# Nanobody mutations against tRNA pseudouridine synthase A

The target was tRNA pseudouridine synthase A from Gemmatimonadota.

Target sequence: MAERTLQLVLHYDGSAFAGWQVQPGQRTVQGELERVLGGLCAAPVRVTGAGRTDAGVHARGQAAGITVPAHWTAEKMRRVLNDKLGGDVWVAAAFEMQPQFHARFSATGRRYSYTVGLDAGAASPFRRRWELPWDRDLDRELLAWCAERLMGRHAFYGFAVRGTAPETDDHVCEVRLARWRAVTHDDVRQLVFDVAANRFLHHMVRFLVGTMLAVASGARPKEDFPALLTAAANDEVAPPAPPAGLCLEQVDYPPDLYLEPPTV

Starting nanobody, numbered sequentially along the chain: EVQLVESGGGQVETGGSLRLSCQASGSTSSIYNMAWFRQRPGKEREFVATINLVDDDITYGSSVKGRFTISRDNAKSTVYLQMNSLKPEDTAVYYCYAQTGTSRSWGQGTQVTVSS

Modelled complex:
């Protein structure tokens, strides 16, 4: 039977999930998608993610790949999935892809944001779900200093969970964007870290943020940050920042992997 | 919503040059990738060049490598295609393309005709 390869662009509130990756006895984003798709297609459907987000980590642009019977157009699948999924996972868009498309291996880049709330209201249950409340001073020049040093190619052994990658993995990631920006509106004050790279290692963004916050708050000397960028292991990294502030924003793919939808 | 407007097409002799422009408007901050495609007479639309707007990574189609150059103006949400050493087989409608995380947009196209 003819098949169709689709990319799904996902939003999810990560709060109630034990992460992306299926685990026995745990509610996961991959697990919920596979359950619903299996019912819709009356056969198991494997869902491949572009990145494995940790427990409690959110997404506004996770990409997932599926192969389904050809009668499932991208728009039909998007609509029917949204009708069947719970309120914490949403298909924002769907695209028909070339048969060789792979959600993880075809990706050329990923972008994350991490939000730190600086005003007293950040502690509200309506805000701390999406951001890290921070009630201490932060040296913003030190945050920028750390972010500048992230640019380019590094072996990120110092900022990765030990033993989660193959031993042949050189841990090299190419960071293409790293910046802290201030957000102010009404009484809300936040700092947002934006980071983009060709790939990321397990817990990497949360380790980066955790260490930058430790430096910028005076808990660690600034020289610790570049030292960790050259470290052979993660023995000295600060604890990872909490997952609630982290959101996978976007996954990039080459334009020629997308099939043209019918015009009009 | 992203709108794309191409300009710079026209007629040129073999060996000549043209520069195409594409200006993006609307929700341009979400665009991460811009590209040029073309459709030659009787052929399917084919890839010409792409530029990643986050890191300026560039890829060319094999038939234009070495003769065409894609570039951008950082301040104006504009990309360019400099076409040198033009051949009759470069005759096509050239389309600008923009990609966000959730959408793909196409321009109306601009005709390039290379006469012998």
């Amino acid at each position: 039977m003819a098949e169709r390869t689709l990319q799904l662009v996902l939003h999810y509130d990560g709060s109630a999930f034990a992460g992306w990756q299926v685990q026995p006895g745990q509610r996961t984003v991959q697990g919920e998608l596979e359950r619903v798709l299996g019912g819709l297609c009356a056969a198991p459907v494997r869902v491949t993610g572009a990145g494995r987000t940790d427990a409690g980590v959110h997404a506004r642009g996770q990409a997932a790949g599926i192969t389904v019977p050809a009668h499932w157009t991208a728009e039909k699948m998007r609509r029917v999935l949204n009708d069947k999924l719970g309120g914490d996972v949403w298909v924002a868009a769907a695209f028909e892809m070339q048969p060789q498309f792979h959600a993880r291996f075809s990706a050329t880049g990923r972008r994350y944001s991490y939000t730190v709330g600086l005003d007293a209201g950040a502690a509200s249950p309506f805000r701390r779900r999406w951001e890290l409340p921070w009630d201490r001073d932060l040296d913003r020049e030190l945050l920028a200093w750390c972010a500048e040093r992230l640019m380019g190619r590094h072996a990120f052994y110092g900022f990765a969970v030990r033993g989660t990658a193959p031993e042949t993995d050189d841990h090299v990631c190419e960071v293409r964007l790293a910046r802290w920006r201030a957000v102010t509106h009404d009484d809300v004050r936040q700092l947002v870290f934006d980071v983009a790279a060709n790939r990321f290692l397990h817990h990497m963004v949360r380790f980066l943020v955790g260490t930058m916050l430790a430096v910028a708050s005076g808990a660690r000397p600034k020289e610790d940050f570049p030292a960790l960028l050259t470290a052979a292991a993660n023995d000295e990294v600060a604890p990872p920042a909490p997952p609630a502030g982290l959101c996978l924003e976007q996954v990039d793919y080459p334009p020629d992997l997308y099939l043209e939808p019918p015009t009009v | 919503e992203v709108q794309l407007v191409e300009s710079g097409g026209g007629q040129v002799e073999t060996g000549g040059s043209l520069r195409l422009s594409c200006q993006a408007s609307g929700s341009t901050s979400s665009i991460y990738n811009m590209a040029w495609f073309r459709q030659r007479p009787g052929k399917e639309r084919e890839f010409v060049a792409t530029i990643n707007l986050v890191d300026d990574d560039i890829t060319y189609g094999s038939s234009v490598k070495g003769r065409f150059t894609i570039s951008r103006d950082n301040a104006k949400s504009t990309v360019y295609l400099q076409m040198n050493s033009l051949k009759p087989e470069d005759t096509a409608v050239y389309y600008c393309y923009a990609q966000t995380g959730t959408s793909r947009s196409w321009g109306q196209g601009t005709q390039v005709t290379v006469s012998s």

Every structure and outcome here came from a model's prediction, and none was measured experimentally.

## Trial 1: Y32F

Y32F, in the binder's CDR1, was predicted to disfavor binding. The tyrosine had rested against target Q250 and D252 and hydrogen-bonded to the backbone of Y253. Phenylalanine lacks the hydroxyl for that bond, which may explain why the variant could not be placed reliably. The starting sequence remained the working design.

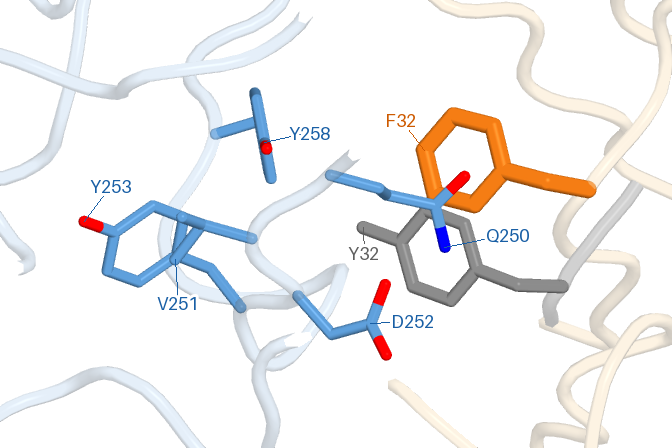
Y32F, with the old side chain in gray, the new one in orange and target residues, including Q250, D252 and Y253, in blue. In every panel, a dashed line is a polar contact in that particular model; the text goes by what most predictions agree on, which may be fewer bonds.

## Trial 2: N33Q

N33Q, also in CDR1, probably improved binding, according to the prediction. Asparagine had lain against target P255. Glutamine kept that contact and added a hydrogen bond to the Y253 backbone, presumably because its extra methylene brought the amide within reach. N33Q entered the working design, where Y32 no longer showed its own bond to Y253.

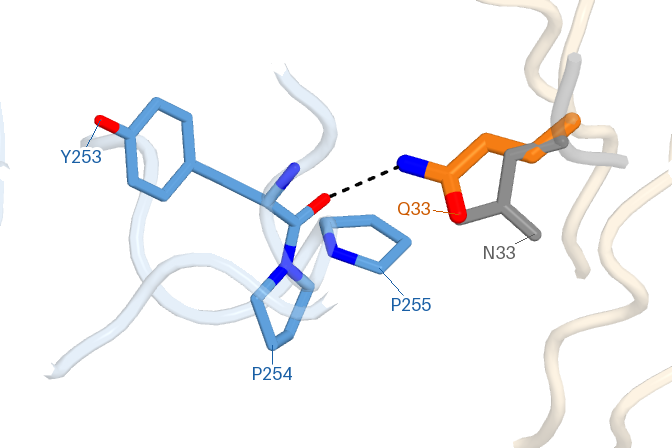
N33Q beside target Y253, P254 and P255.

## Trial 3: G101L

With G101L in CDR3, the binder was predicted to bind far worse. Glycine had only grazed target strand residues V9, F95 and Q250, and the leucine variant had no dependable pose. There may have been too little room for a branched side chain. The mutation was dropped.

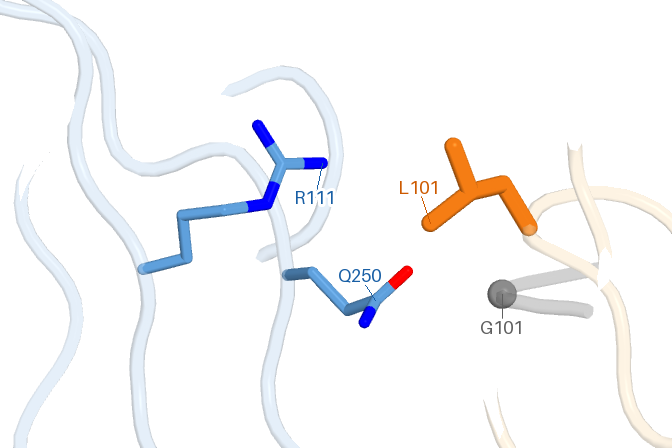
G101L near target R111 and Q250, with the variant laid onto the earlier design's pose.

## Trial 4: S103L

S103L, within CDR3, disfavored binding in the model. Serine and leucine both just brushed target F95, so the larger hydrophobic group gained no real packing. The contacts did not explain the decline, and S103 stayed.

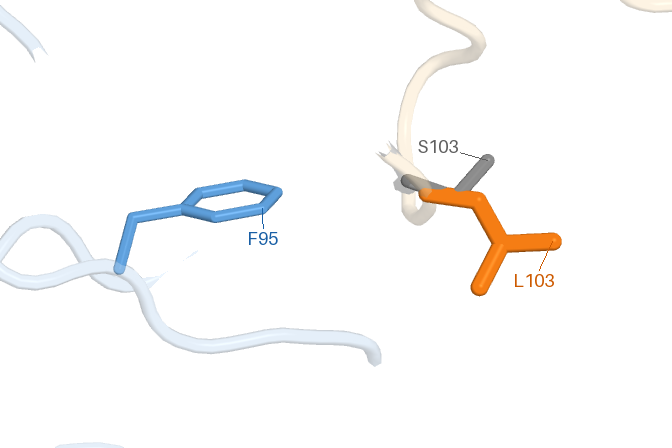
S103L beside target F95.

## Trial 5: Y32L/Y97M

Y32L/Y97M probably impaired binding severely, as modelled. Y32 in CDR1 had contacted target Q250 and D252, and Y97 in CDR3 had met P255 in a target helix. With both rings replaced by aliphatic chains, the complex could not be modelled with confidence. Losing flat packing surfaces was a possible cause, but neither mutation could be blamed individually. Both were discarded.

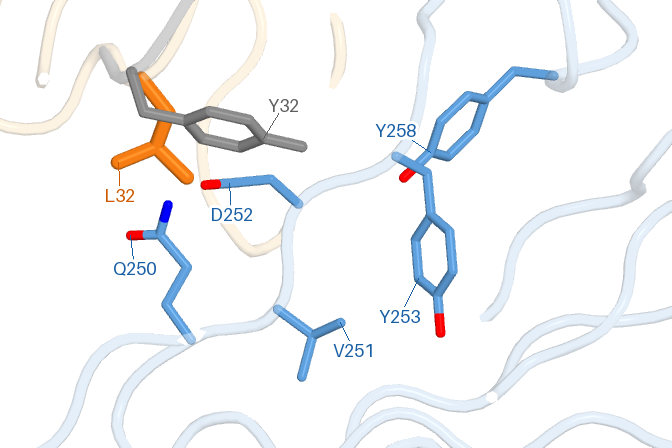
Y32L among target Q250, D252, Y253 and Y258.

## Trial 6: D55Q

With D55Q in CDR2, the binder was expected to bind about the same. Aspartate had lain against target R176 and formed a salt bridge with it. Glutamine preserved the packing and made a hydrogen bond instead, suggesting that a neutral polar partner could serve as well as a charged one. The working design kept D55.

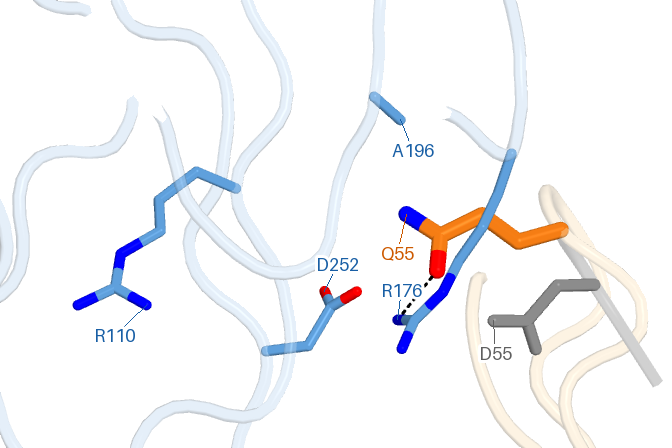
D55Q with target R110, R176, A196 and D252.

## Trial 7: N52D

N52D, within CDR2, was predicted to strongly disfavor binding. Asparagine had made glancing contact with target D252, and the aspartate variant found no reliable placement. Since the two side chains are nearly the same size, repulsion between carboxylates was a likely explanation. N52 was retained.

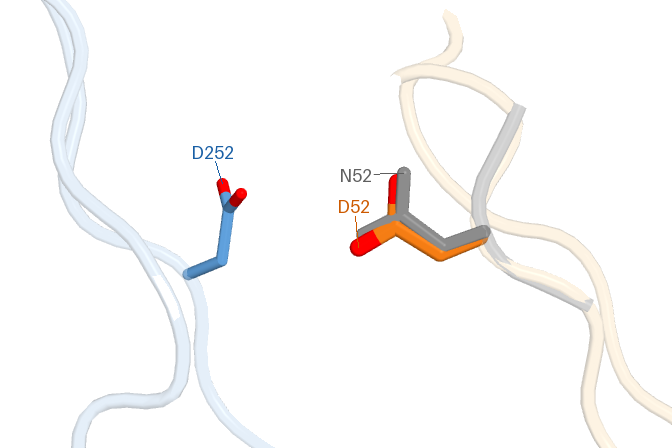
N52D near target D252, with the variant laid onto the earlier design's pose.

## Trial 8: Y97F

Y97F, in CDR3, probably made little difference to predicted binding. Both rings sat against target P255. Aromatic faces pair well with proline, and the hydroxyl appeared dispensable here. The working design was unchanged.

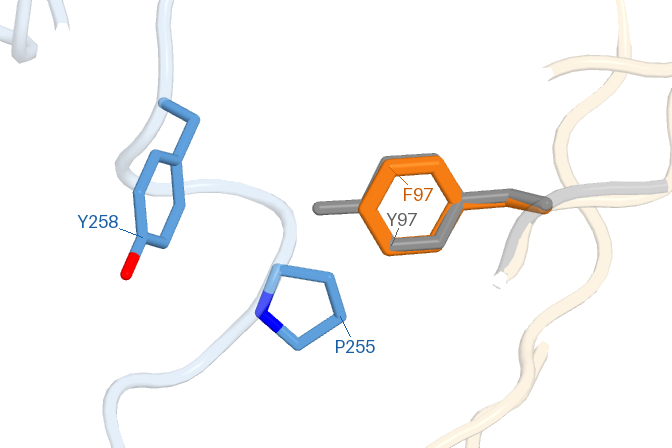
Y97F with target P255 and Y258.

## Trial 9: G101W

With G101W in CDR3, the binder plausibly bound worse, going by the model. Glycine's light contacts with target V9, F95 and Q250 gave way to a different pose, in which tryptophan met R176 and A196 and made a backbone hydrogen bond to R111. The move suggested that the indole did not fit the original site. It was not adopted.

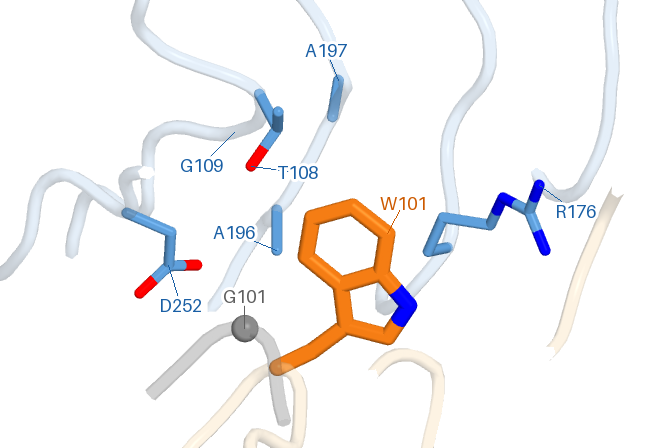
G101W with target T108, R176, A196 and D252, the old binder laid onto the new pose.

## Trial 10: Y32W

Y32W, within CDR1, was computed to disfavor binding. Tyrosine had fitted against target Q250 and D252, whereas tryptophan left the pose uncertain. The larger ring system may have been hard to accommodate, so aromatic character alone seemed insufficient. Y32 stayed.

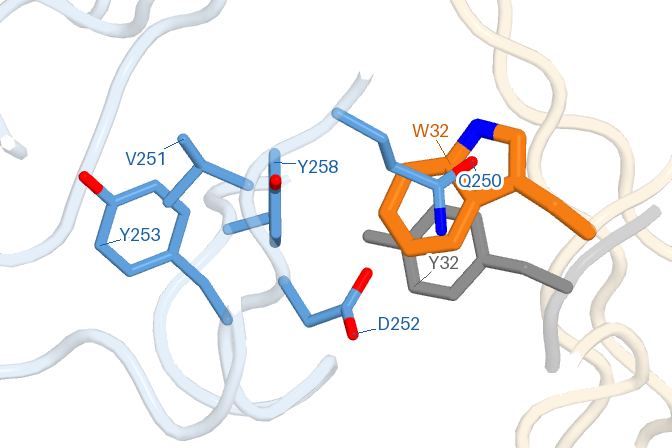
Y32W among target Q250, D252, Y253 and Y258.

## Trial 11: Y32F/G101A

Y32F/G101A probably improved binding, by the model's estimate. In CDR1, phenylalanine kept tyrosine's contact with target Q250 but not with D252. In CDR3, alanine skimmed V9, F95 and Q250 as glycine had, and also reached A93.

Y32F alone had fared worse in trial 1, but that was before Q33 supplied a bond to the target's Y253 backbone, which may have made the hydroxyl expendable. The alanine methyl may also have filled a small gap. Neither mutation was tried alone in this background, so the gain belonged to the pair, and both joined the working design.

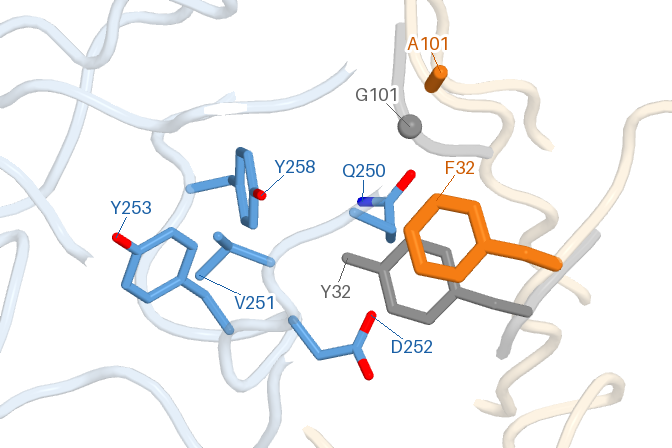
Y32F/G101A with target Q250, D252, Y253 and Y258.

## Trial 12: A101W

With A101W in CDR3, the binder was expected to bind worse. Alanine had lightly contacted target V9, A93, F95 and Q250. Tryptophan again changed the pose, this time lying against R176 and L177 with backbone hydrogen bonds to R111 and Q250. The new contacts evidently did not make up for leaving the earlier arrangement, and A101 stayed.

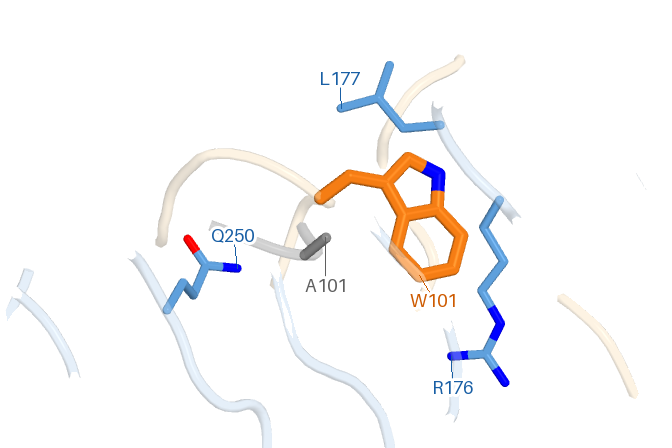
A101W with target R176, L177 and Q250, the old binder laid onto the new pose.

## Trial 13: D55S

D55S, within CDR2, disfavored binding in the prediction. In the current working design, D55 rested against target R176 without its earlier salt bridge and lay near the like-charged D252. Serine kept the R176 contact and removed that charge, while binder V54 gained a contact with target R111. These changes did not account for the decline. Since glutamine had been tolerated, serine may simply have been too short. D55 was kept.

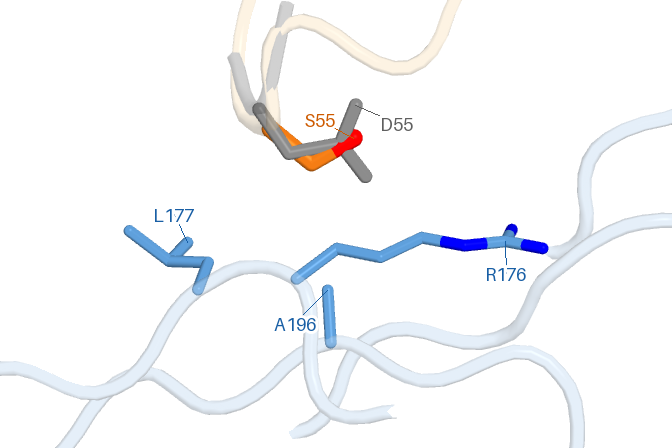
D55S with target R176, L177 and A196.

## Trial 14: F32Y/A101R

F32Y/A101R probably weakened binding a great deal, as computed. Tyrosine in CDR1 regained the contact with target D252 alongside Q250. In CDR3, arginine replaced alanine's light contacts with a salt bridge to target E249, but came close to the positive R60 and R111. Bulk and repulsion at binder position 101 would fit the earlier trials there, although this pair did not isolate the cause. Neither mutation was carried forward.

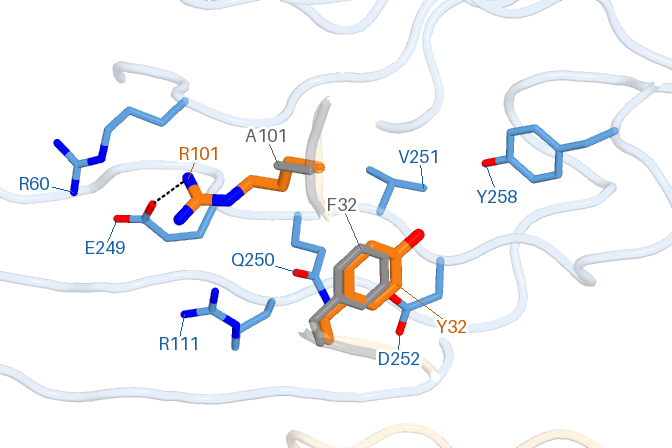
F32Y/A101R with target R60, R111, E249, Q250 and D252.

## Trial 15: N52E/D55G

With N52E/D55G in CDR2, the binder was predicted to bind far worse. N52 had by then formed a hydrogen bond to target D252, and D55 had lain against R176. The pose shifted, and neither new residue held a consistent contact. Glutamate may have been repelled by D252, as suspected for N52D, while glycine offered no side chain to R176. Their effects could not be separated, and both were dropped.

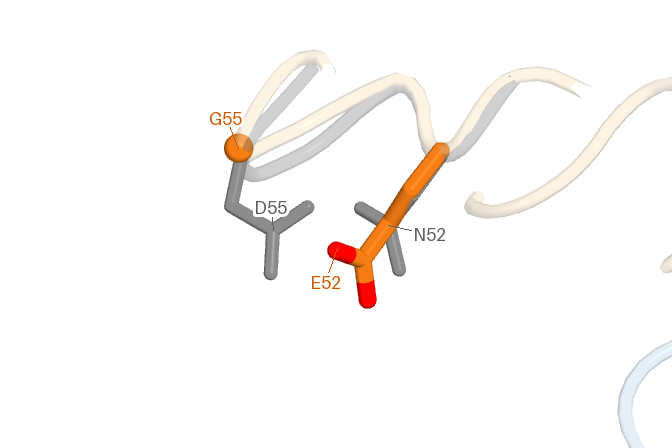
N52E/D55G, with the old binder laid onto the new pose and no target residue close enough to be drawn.

## Trial 16: D57F

D57F, within CDR2, was predicted to strongly favor binding. Aspartate had both contacted target R176 and formed a salt bridge with it. Phenylalanine gave up the salt bridge but stayed against the arginine. An aromatic ring can cover arginine's aliphatic stem or make a cation–π interaction, and either may have been worth more than an exposed ion pair. D57F entered the working design.

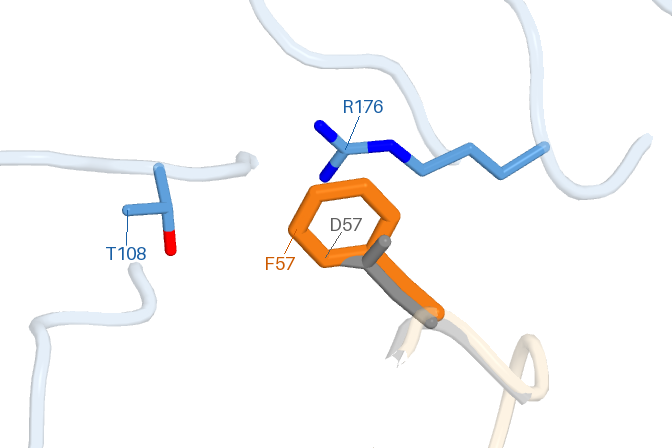
D57F with target T108 and R176.

## The resulting design

The best design overall carried Y32F/N33Q/D57F/G101A. It had a confidently modelled interface and was predicted to bind far better than the starting nanobody.

Final sequence: EVQLVESGGGQVETGGSLRLSCQASGSTSSIFQMAWFRQRPGKEREFVATINLVDDFITYGSSVKGRFTISRDNAKSTVYLQMNSLKPEDTAVYYCYAQTATSRSWGQGTQVTVSS

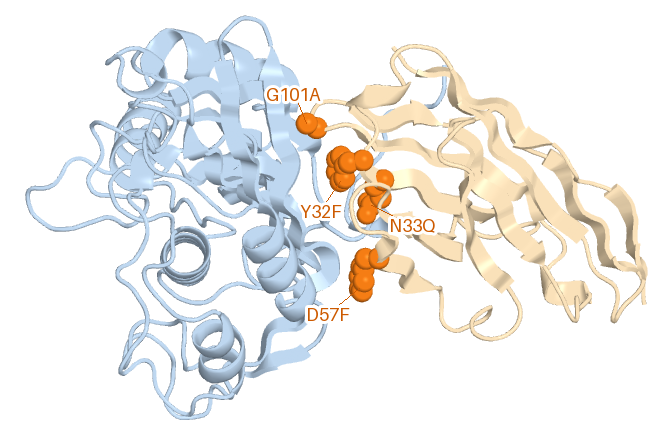
The whole final complex, with the target in pale blue, the binder in pale orange and the side chains that differ from the start as orange spheres.

## What the predictions favor on this target

The predicted interface centered on the target's stretch from Q250 to E260. Binder F37, F47, T50 and Y97 surrounded target P255, and either tyrosine or phenylalanine served at 97. Binder Q99 hydrogen-bonded to target Y258, while R104 and W106 engaged target E260 through a salt bridge and a hydrogen bond. Of these binder positions, only 97 was varied.

In CDR1, the predictions favored a single aromatic ring at 32, against target Q250 and D252, with phenylalanine coming out ahead only alongside Q33 and A101. Glutamine was preferred at 33, although its bond to the target's Y253 backbone was not evident in the final model.

In CDR2, they favored a neutral amide at 52 facing target D252, aspartate or glutamine at 55, and phenylalanine at 57 against target R176. In CDR3, position 101 suited only a very small residue, alanine or glycine.

The choices to avoid on the binder were an acid at 52, bulky side chains at 101, tryptophan at 32, serine at 55 and leucine at 103.